The target is a bacterial HTH arsR-type domain-containing protein, and the sequence used may represent a single domain of it. Its site is almost entirely helical, with one strand residue contributing, and presents hydrophobic side chains bordered by charged ones.

Target sequence: MESVFHALAHPARRQALRYLARESLTAGDLAARFDAAAPTMSRHFSILKEADLIREERRGTSRVYSLNASLAEEVLASVMTLLAIEKDAPE

Starting minibinder, 67 residues: DELKEILKDLLEIFVGKRSRLSPDSVEEFLRRNNPRLGEKFARARAERGGKMSKEEIIAIAEEVFFQ

Predicted structure:
Amino acid sequence: MESVFHALAHPARRQALRYLARESLTAGDLAARFDAAAPTMSRHFSILKEADLIREERRGTSRVYSLNASLAEEVLASVMTLLAIEKDAPE
Amino acid sequence: DELKEILKDLLEIFVGKRSRLSPDSVEEFLRRNNPRLGEKFARARAERGGKMSKEEIIAIAEEVFFQ
Repeated sequence: MESVFHALAHPARRQALRYLARESLTAGDLAARFDAAAPTMSRHFSILKEADLIREERRGTSRVYSLNASLAEEVLASVMTLLAIEKDAPE
Repeated sequence: DELKEILKDLLEIFVGKRSRLSPDSVEEFLRRNNPRLGEKFARARAERGGKMSKEEIIAIAEEVFFQ
């Protein structure tokens, strides 16, 4: 879980997840949605993949990324729990 | 504050992934994970008359988590 929060700490990585929530995209198509250099985006995608937030499928010469919806849901539940503990701590 | 921004983005991702988003499904998810949050969501939902757009669902969830 700590590696997932680190992966989510950068706004560009969260935006990539929002794009993938709508549809699966090749690495090139996803990178094209950003105004950053290709090596920078490749590093972001590697971080997301290492955290298991996105899955890579090889289709010939292309890499297709998709959102790991199950992990995204688990992380959301964890964040809600942490915030409830901090904000609404029982007496 | 970084955690709050992450929560907002995760809610949008969750909403975007679900093919059939409804206030019922969001409420069930919240109740399953924290009954008090589910109760807060249900109260806010009732105050708005039951029908909710995507934007309203997100806004209520943010209100529940950050208040």

Every structure and binding outcome here is computed by a predictive model, and none is measured.

At the start, the binder's first helix lies against target Leu17, Leu67, Val75, Leu76, Val79 and Leu83 and forms salt bridges with target Arg14 and Arg18. Its other three helices gather around target Met80. All mutations are in the binder, and each variant is compared with its parent, the best design so far.

The variant p.Glu5Thr, p.Glu12Ala, p.Phe29Gln and p.Phe65His is predicted to bind worse. In the parent, binder Glu12 pairs with target Arg18, binder Phe29 covers target Glu73, Leu76, Ala77 and Met80, and binder Phe65 meets the same methionine. The variant cannot be placed reliably, but losing a salt bridge and making two hydrophobic contacts polar are plausible costs.

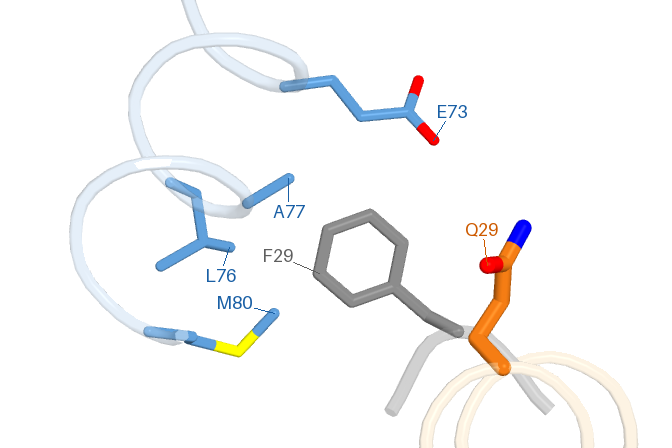
The p.Phe29Gln mutation, laid onto the parent's pose, with the old side chain gray, the new one orange and target Glu73, Leu76, Ala77 and Met80 blue. The close-ups each come from a single predicted structure, whose polar contacts are dashed; the text follows the consensus of the predictions, so the two can differ.

Combining p.Leu3His, p.Glu5Val, p.Arg18Gln and p.Arg32Ser is predicted to be damaging. Binder Leu3 normally rests on target Val79 and Leu83, binder Glu5 only grazes target Arg14, and both binder arginines pair with target Glu73. No dependable pose emerges, though the mutations remove both partners of that glutamate and put a polar ring at a greasy patch.

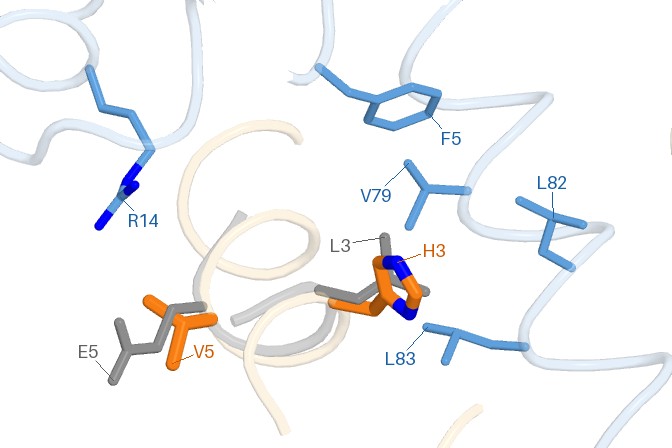
The p.Leu3His and p.Glu5Val mutations with target Phe5, Arg14, Val79, Leu82 and Leu83.

With p.Phe14Tyr and p.Gly16Tyr, the design is predicted to bind better and becomes the parent. Binder Tyr14 keeps the old ring's contacts with target Glu73 and Leu76, while binder Tyr16 brushes target Ala21, as glycine does, and also Arg22. Binder Ile13 gains contact with target Ala21. Replacing glycine may steady the first helix, but the two mutations are not tested apart.

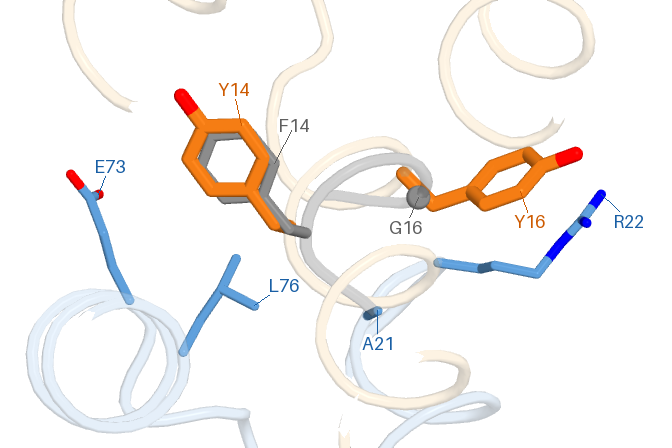
The p.Phe14Tyr and p.Gly16Tyr mutations with target Ala21, Arg22, Glu73 and Leu76.

A variant carrying p.Glu2Val, p.Leu10Val, p.Leu11Met and p.Tyr16Asp is predicted to bind far worse. Binder Leu10 sits against target Leu8, Val75 and Leu76 in the parent, binder Glu2 meets target Ala9, and the other two positions touch only lightly. Valine is shorter than leucine and less suited to a helix, so position 10 is a reasonable suspect, although the variant's placement is too uncertain to confirm it.

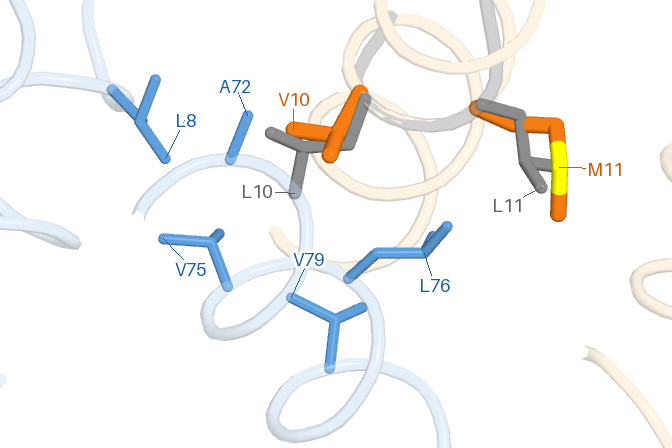
The p.Leu10Val and p.Leu11Met mutations with target Leu8, Val75, Leu76 and Val79.

The pair p.Leu7Ile and p.Phe29Arg is predicted to be severely damaging. In the parent, binder Leu7 contacts target Val79 and Leu83, and binder Phe29 spans a mostly nonpolar surface. Arginine could in principle pair with target Glu73, but would probably bring charge against target Leu76 and Met80. The model settles on no clear arrangement.

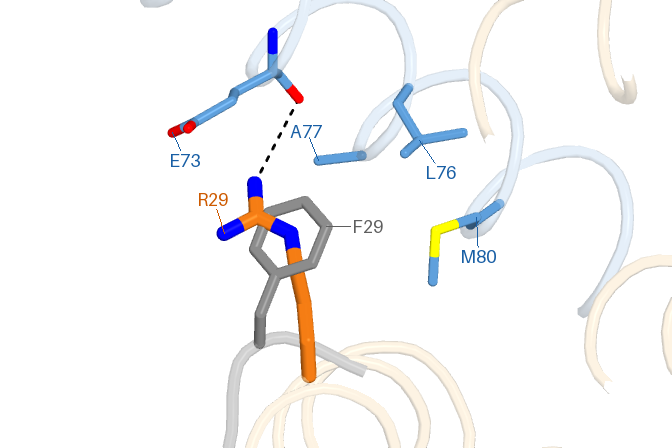
The p.Phe29Arg mutation with target Glu73, Leu76, Ala77 and Met80.

Introducing p.Glu2His and p.Asn34Phe gives a variant predicted to bind worse. Binder Asn34, in the loop after the second helix, hydrogen-bonds to the backbone of target Met80; phenylalanine exchanges that bond for contact with target Met80, Thr81 and Ala84. Binder Asn33 loses target Ala77 and Met80, binder Phe29 loses target Glu73, and binder His2 scarcely reaches target Ala9. These losses appear to outweigh the ring's contacts and a new salt bridge from binder Glu5 to target Arg14.

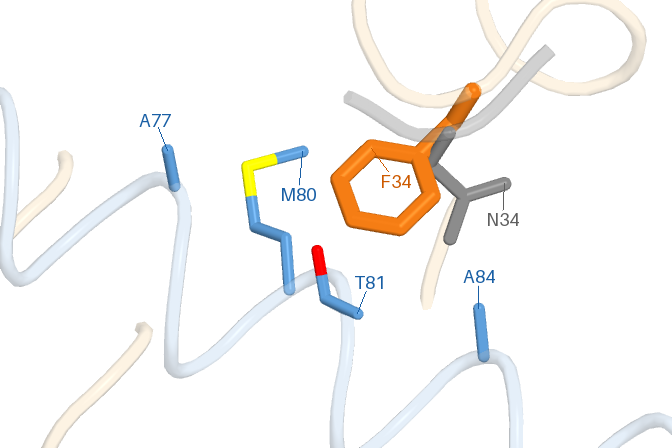
The p.Asn34Phe mutation with target Ala77, Met80, Thr81 and Ala84.

Together, p.Leu3Gln, p.Glu5Asp, p.Ile13Thr and p.Leu30Ala are predicted to be highly damaging. The parent sets Leu3 against target Val79, Leu82 and Leu83, its Ile13 among target Leu17, Arg18, Ala21 and Leu67, and its Leu30 on target Met80. The variant has no trustworthy pose, plausibly because three hydrophobic side chains become polar or smaller at once.

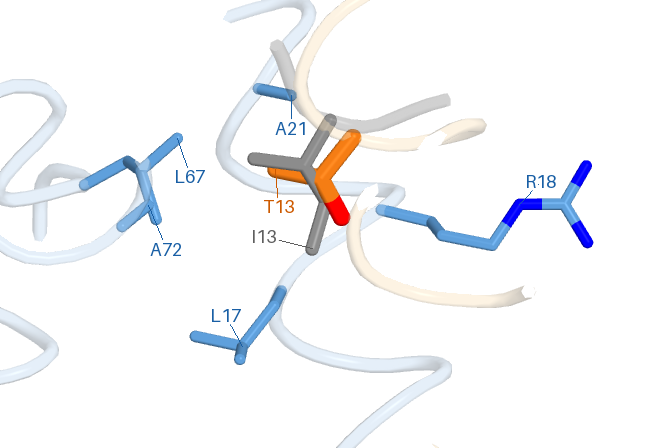
The p.Ile13Thr mutation with target Leu17, Arg18, Ala21 and Leu67.

The variant p.Ile13Val with p.Lys17Ser is predicted to bind better, and both mutations are kept. Binder Val13 retains isoleucine's partners. Binder Ser17 rests on target Ala21, whereas the lysine reaches target Leu67 and Ala69. Elsewhere, binder Glu12 gains a salt bridge with target Arg22 and binder Glu2 leaves target Ala9. Smaller side chains may let this end of the first helix seat more comfortably.

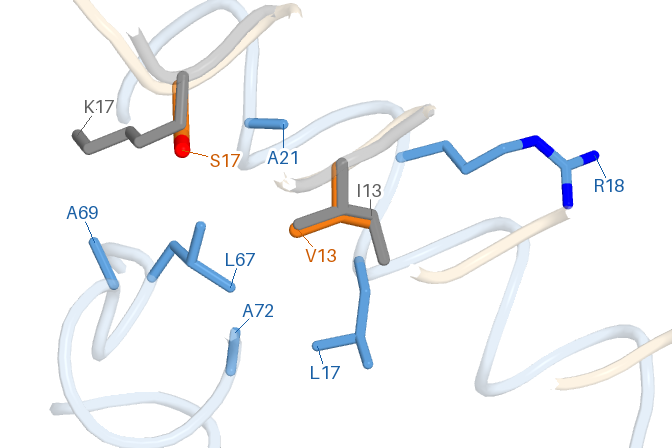
The p.Ile13Val and p.Lys17Ser mutations with target Leu17, Arg18, Ala21, Leu67 and Ala69.

With p.Asp9Tyr, p.Glu12Tyr, p.Ser17Lys and p.Asn34Trp, the binder is predicted to bind far worse. The parent's two acids between them engage target Arg14, Arg18 and Arg22, and tyrosine cannot replace their charge. The side chain that bonds to target Met80's backbone also goes, and the lysine returns. Lost charge pairing probably contributes, but the new contacts cannot be read with confidence.

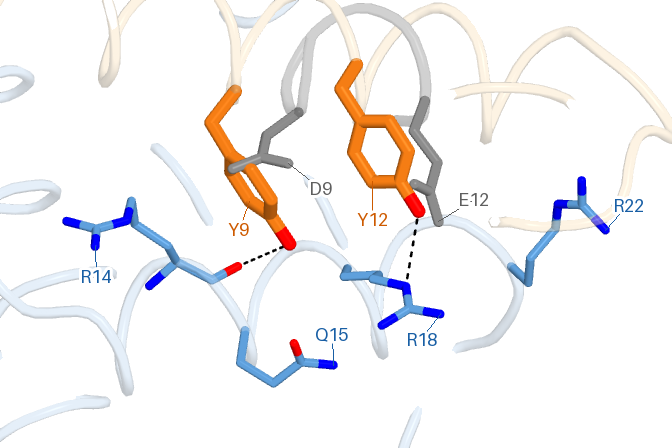
The p.Asp9Tyr and p.Glu12Tyr mutations with target Arg14, Gln15, Arg18 and Arg22.

The set p.Leu7Ala, p.Asn33His, p.Leu37Val and p.Phe65Val is predicted to be advantageous and is carried forward. Binder His33 keeps contact with target Ala77 and adds a backbone hydrogen bond with target Thr81. Binder Val37 meets target Met80 more firmly than the leucine does, and binder Val65 still reaches it, although binder Phe29 and Leu30 no longer do. Binder Ala7 only skims target Val79 and Leu83. The gain may reflect a better fit around the methionine, but no single mutation can be credited.

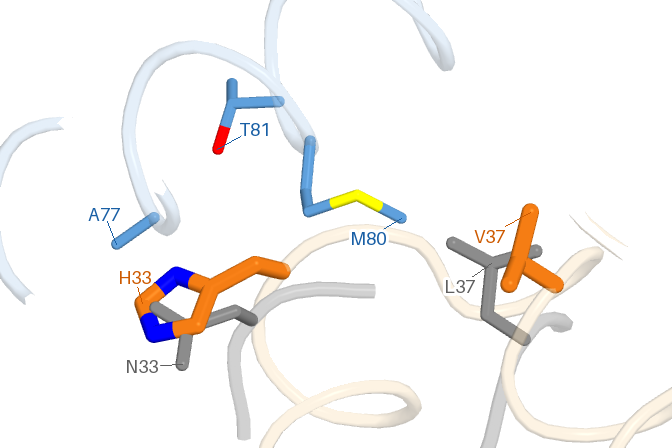
The p.Asn33His and p.Leu37Val mutations with target Ala77, Met80 and Thr81.

Pairing p.Tyr16Phe with p.Arg36Pro is predicted to be damaging. Binder Phe16 lies on target Ala21 and Arg22 just as tyrosine does. Binder Pro36, however, gives up arginine's contact with target Lys87 and its salt bridge with target Asp88. That loss in the third helix seems the likelier cause, though the missing hydroxyl may matter too.

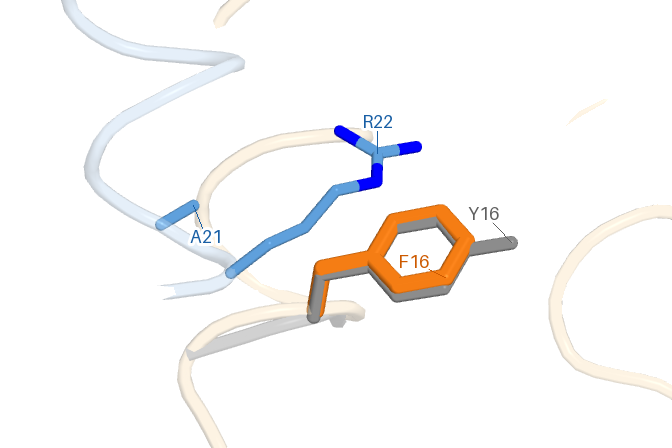
The p.Tyr16Phe mutation with target Ala21 and Arg22.

A variant with p.Arg18Tyr and p.His33Tyr is predicted to bind far worse. Binder Tyr18 only grazes target Ala69 and Glu73, where arginine forms a salt bridge with the glutamate. Binder Tyr33 trades target Ala77 and Thr81 for Met80 and Ala84, bonding to the methionine's backbone while binder Asn34 loses its own bond there. The new hydrogen bond thus seems merely to replace an old one, leaving the other losses uncompensated.

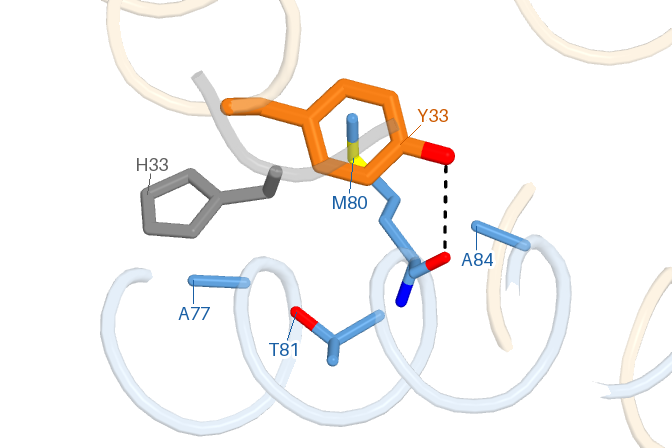
The p.His33Tyr mutation with target Ala77, Met80, Thr81 and Ala84.

The mutations p.Ala7Asn and p.Phe29Met are predicted to be strongly damaging. Binder Asn7 makes fuller contact with target Val79 and Leu83 than alanine, but those side chains offer its amide no hydrogen bonds. Binder Met29 keeps target Glu73 while losing target Leu76 and Ala77. Both the polar mismatch and the missing ring may contribute.

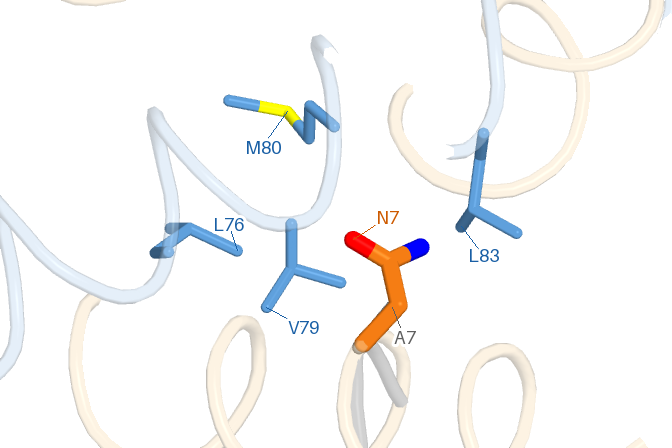
The p.Ala7Asn mutation with target Leu76, Val79, Met80 and Leu83.

With p.Asp1Ser and p.Glu63Ala, the variant is predicted to bind better and replaces the parent. Neither original acid has a stable target contact, nor does binder Ala63, and binder Ser1 only brushes target Glu86. Removing negative charge near that glutamate might help, but the contacts do not really explain the result.

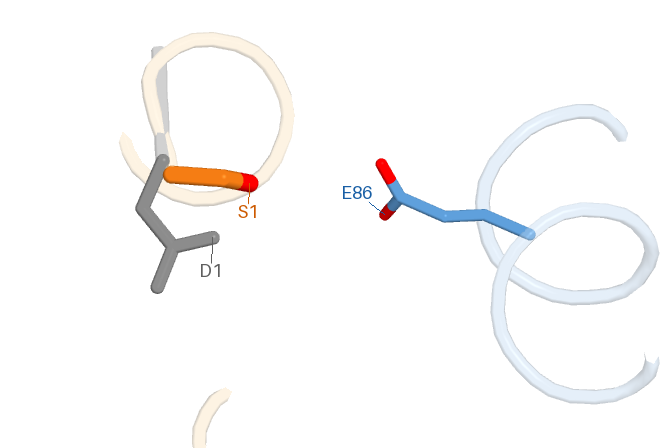
The p.Asp1Ser mutation with target Glu86.

Adding p.Lys40Arg, p.Arg48Ala, p.Glu62Gln and p.Val64Ala is predicted to be advantageous, and all four are retained. None of these third- and fourth-helix positions steadily contacts the target in the parent. Afterwards only binder Arg40 comes close, beside the similarly charged target Lys87. The benefit may be indirect: binder Tyr16 gains a hydrogen bond to target Arg22, and binder Lys4 and Val65 settle on target Leu83 and Met80 respectively, while binder Leu3 loses target Val79.

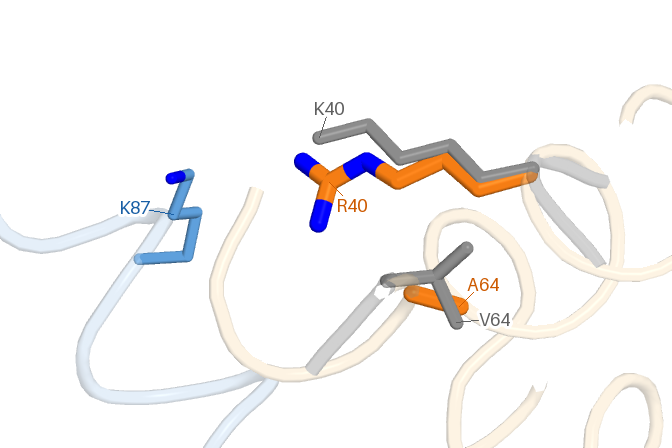
The p.Lys40Arg and p.Val64Ala mutations with target Lys87.

The variant p.Leu3Phe, p.Lys4Arg, p.Glu12Arg and p.Val65His is predicted to bind far worse. Binder Arg12 puts positive charge beside target Arg18 in place of a salt bridge, probably a substantial penalty. Binder Phe3 leaves target Leu82 and Leu83 for target Phe5, and binder Arg4 retains only slight contact with target Leu83. Binder His65 keeps target Met80 and adds a backbone hydrogen bond with target Lys87, apparently too little to compensate.

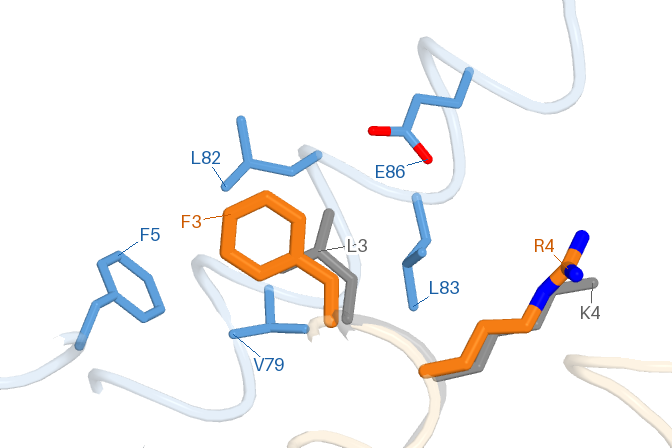
The p.Leu3Phe and p.Lys4Arg mutations with target Phe5, Val79, Leu82, Leu83 and Glu86.

The best design overall is the one completed by p.Lys40Arg, p.Arg48Ala, p.Glu62Gln and p.Val64Ala. It is predicted to bind far better than the starting design, with a confidently modelled interface.

Final sequence: SELKEIAKDLLEVYVYSRSRLSPDSVEEFLRRHNPRVGERFARARAEAGGKMSKEEIIAIAQAAVFQ

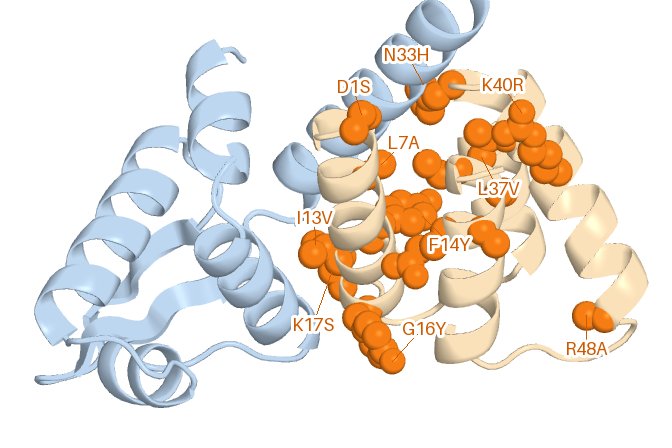
The whole final complex, with the target pale blue, the binder pale orange and side chains that differ from the start as orange spheres.

The predictions favor a hydrophobic face on the binder's first helix. Binder Leu3 covers target Leu82 and Leu83, binder Ile6 meets target Leu8, binder Leu10, Leu11 and Tyr14 surround target Leu76, and binder Val13 fits by target Leu17 and Leu67. They also favor phenylalanine at binder position 29, tyrosine at 16, histidine at 33, and an asparagine at 34 that bonds to target Met80's backbone. Compact side chains suffice at binder positions 7, 17, 37 and 65. Around this core they favor complementary charge: binder Asp9 and Glu12 for target Arg14 and Arg18, binder Arg18 for target Glu73, and binder Arg36 for target Asp88.

On the binder, the predictions disfavor polar side chains at positions 3, 7, 13 and 29, large aromatics at 33 and 34, and removing or reversing those paired charges. Every variant changes several residues, so these preferences are inferences, best supported at binder Leu3, Glu12 and Phe29, where three different replacements each occur in variants predicted to bind worse.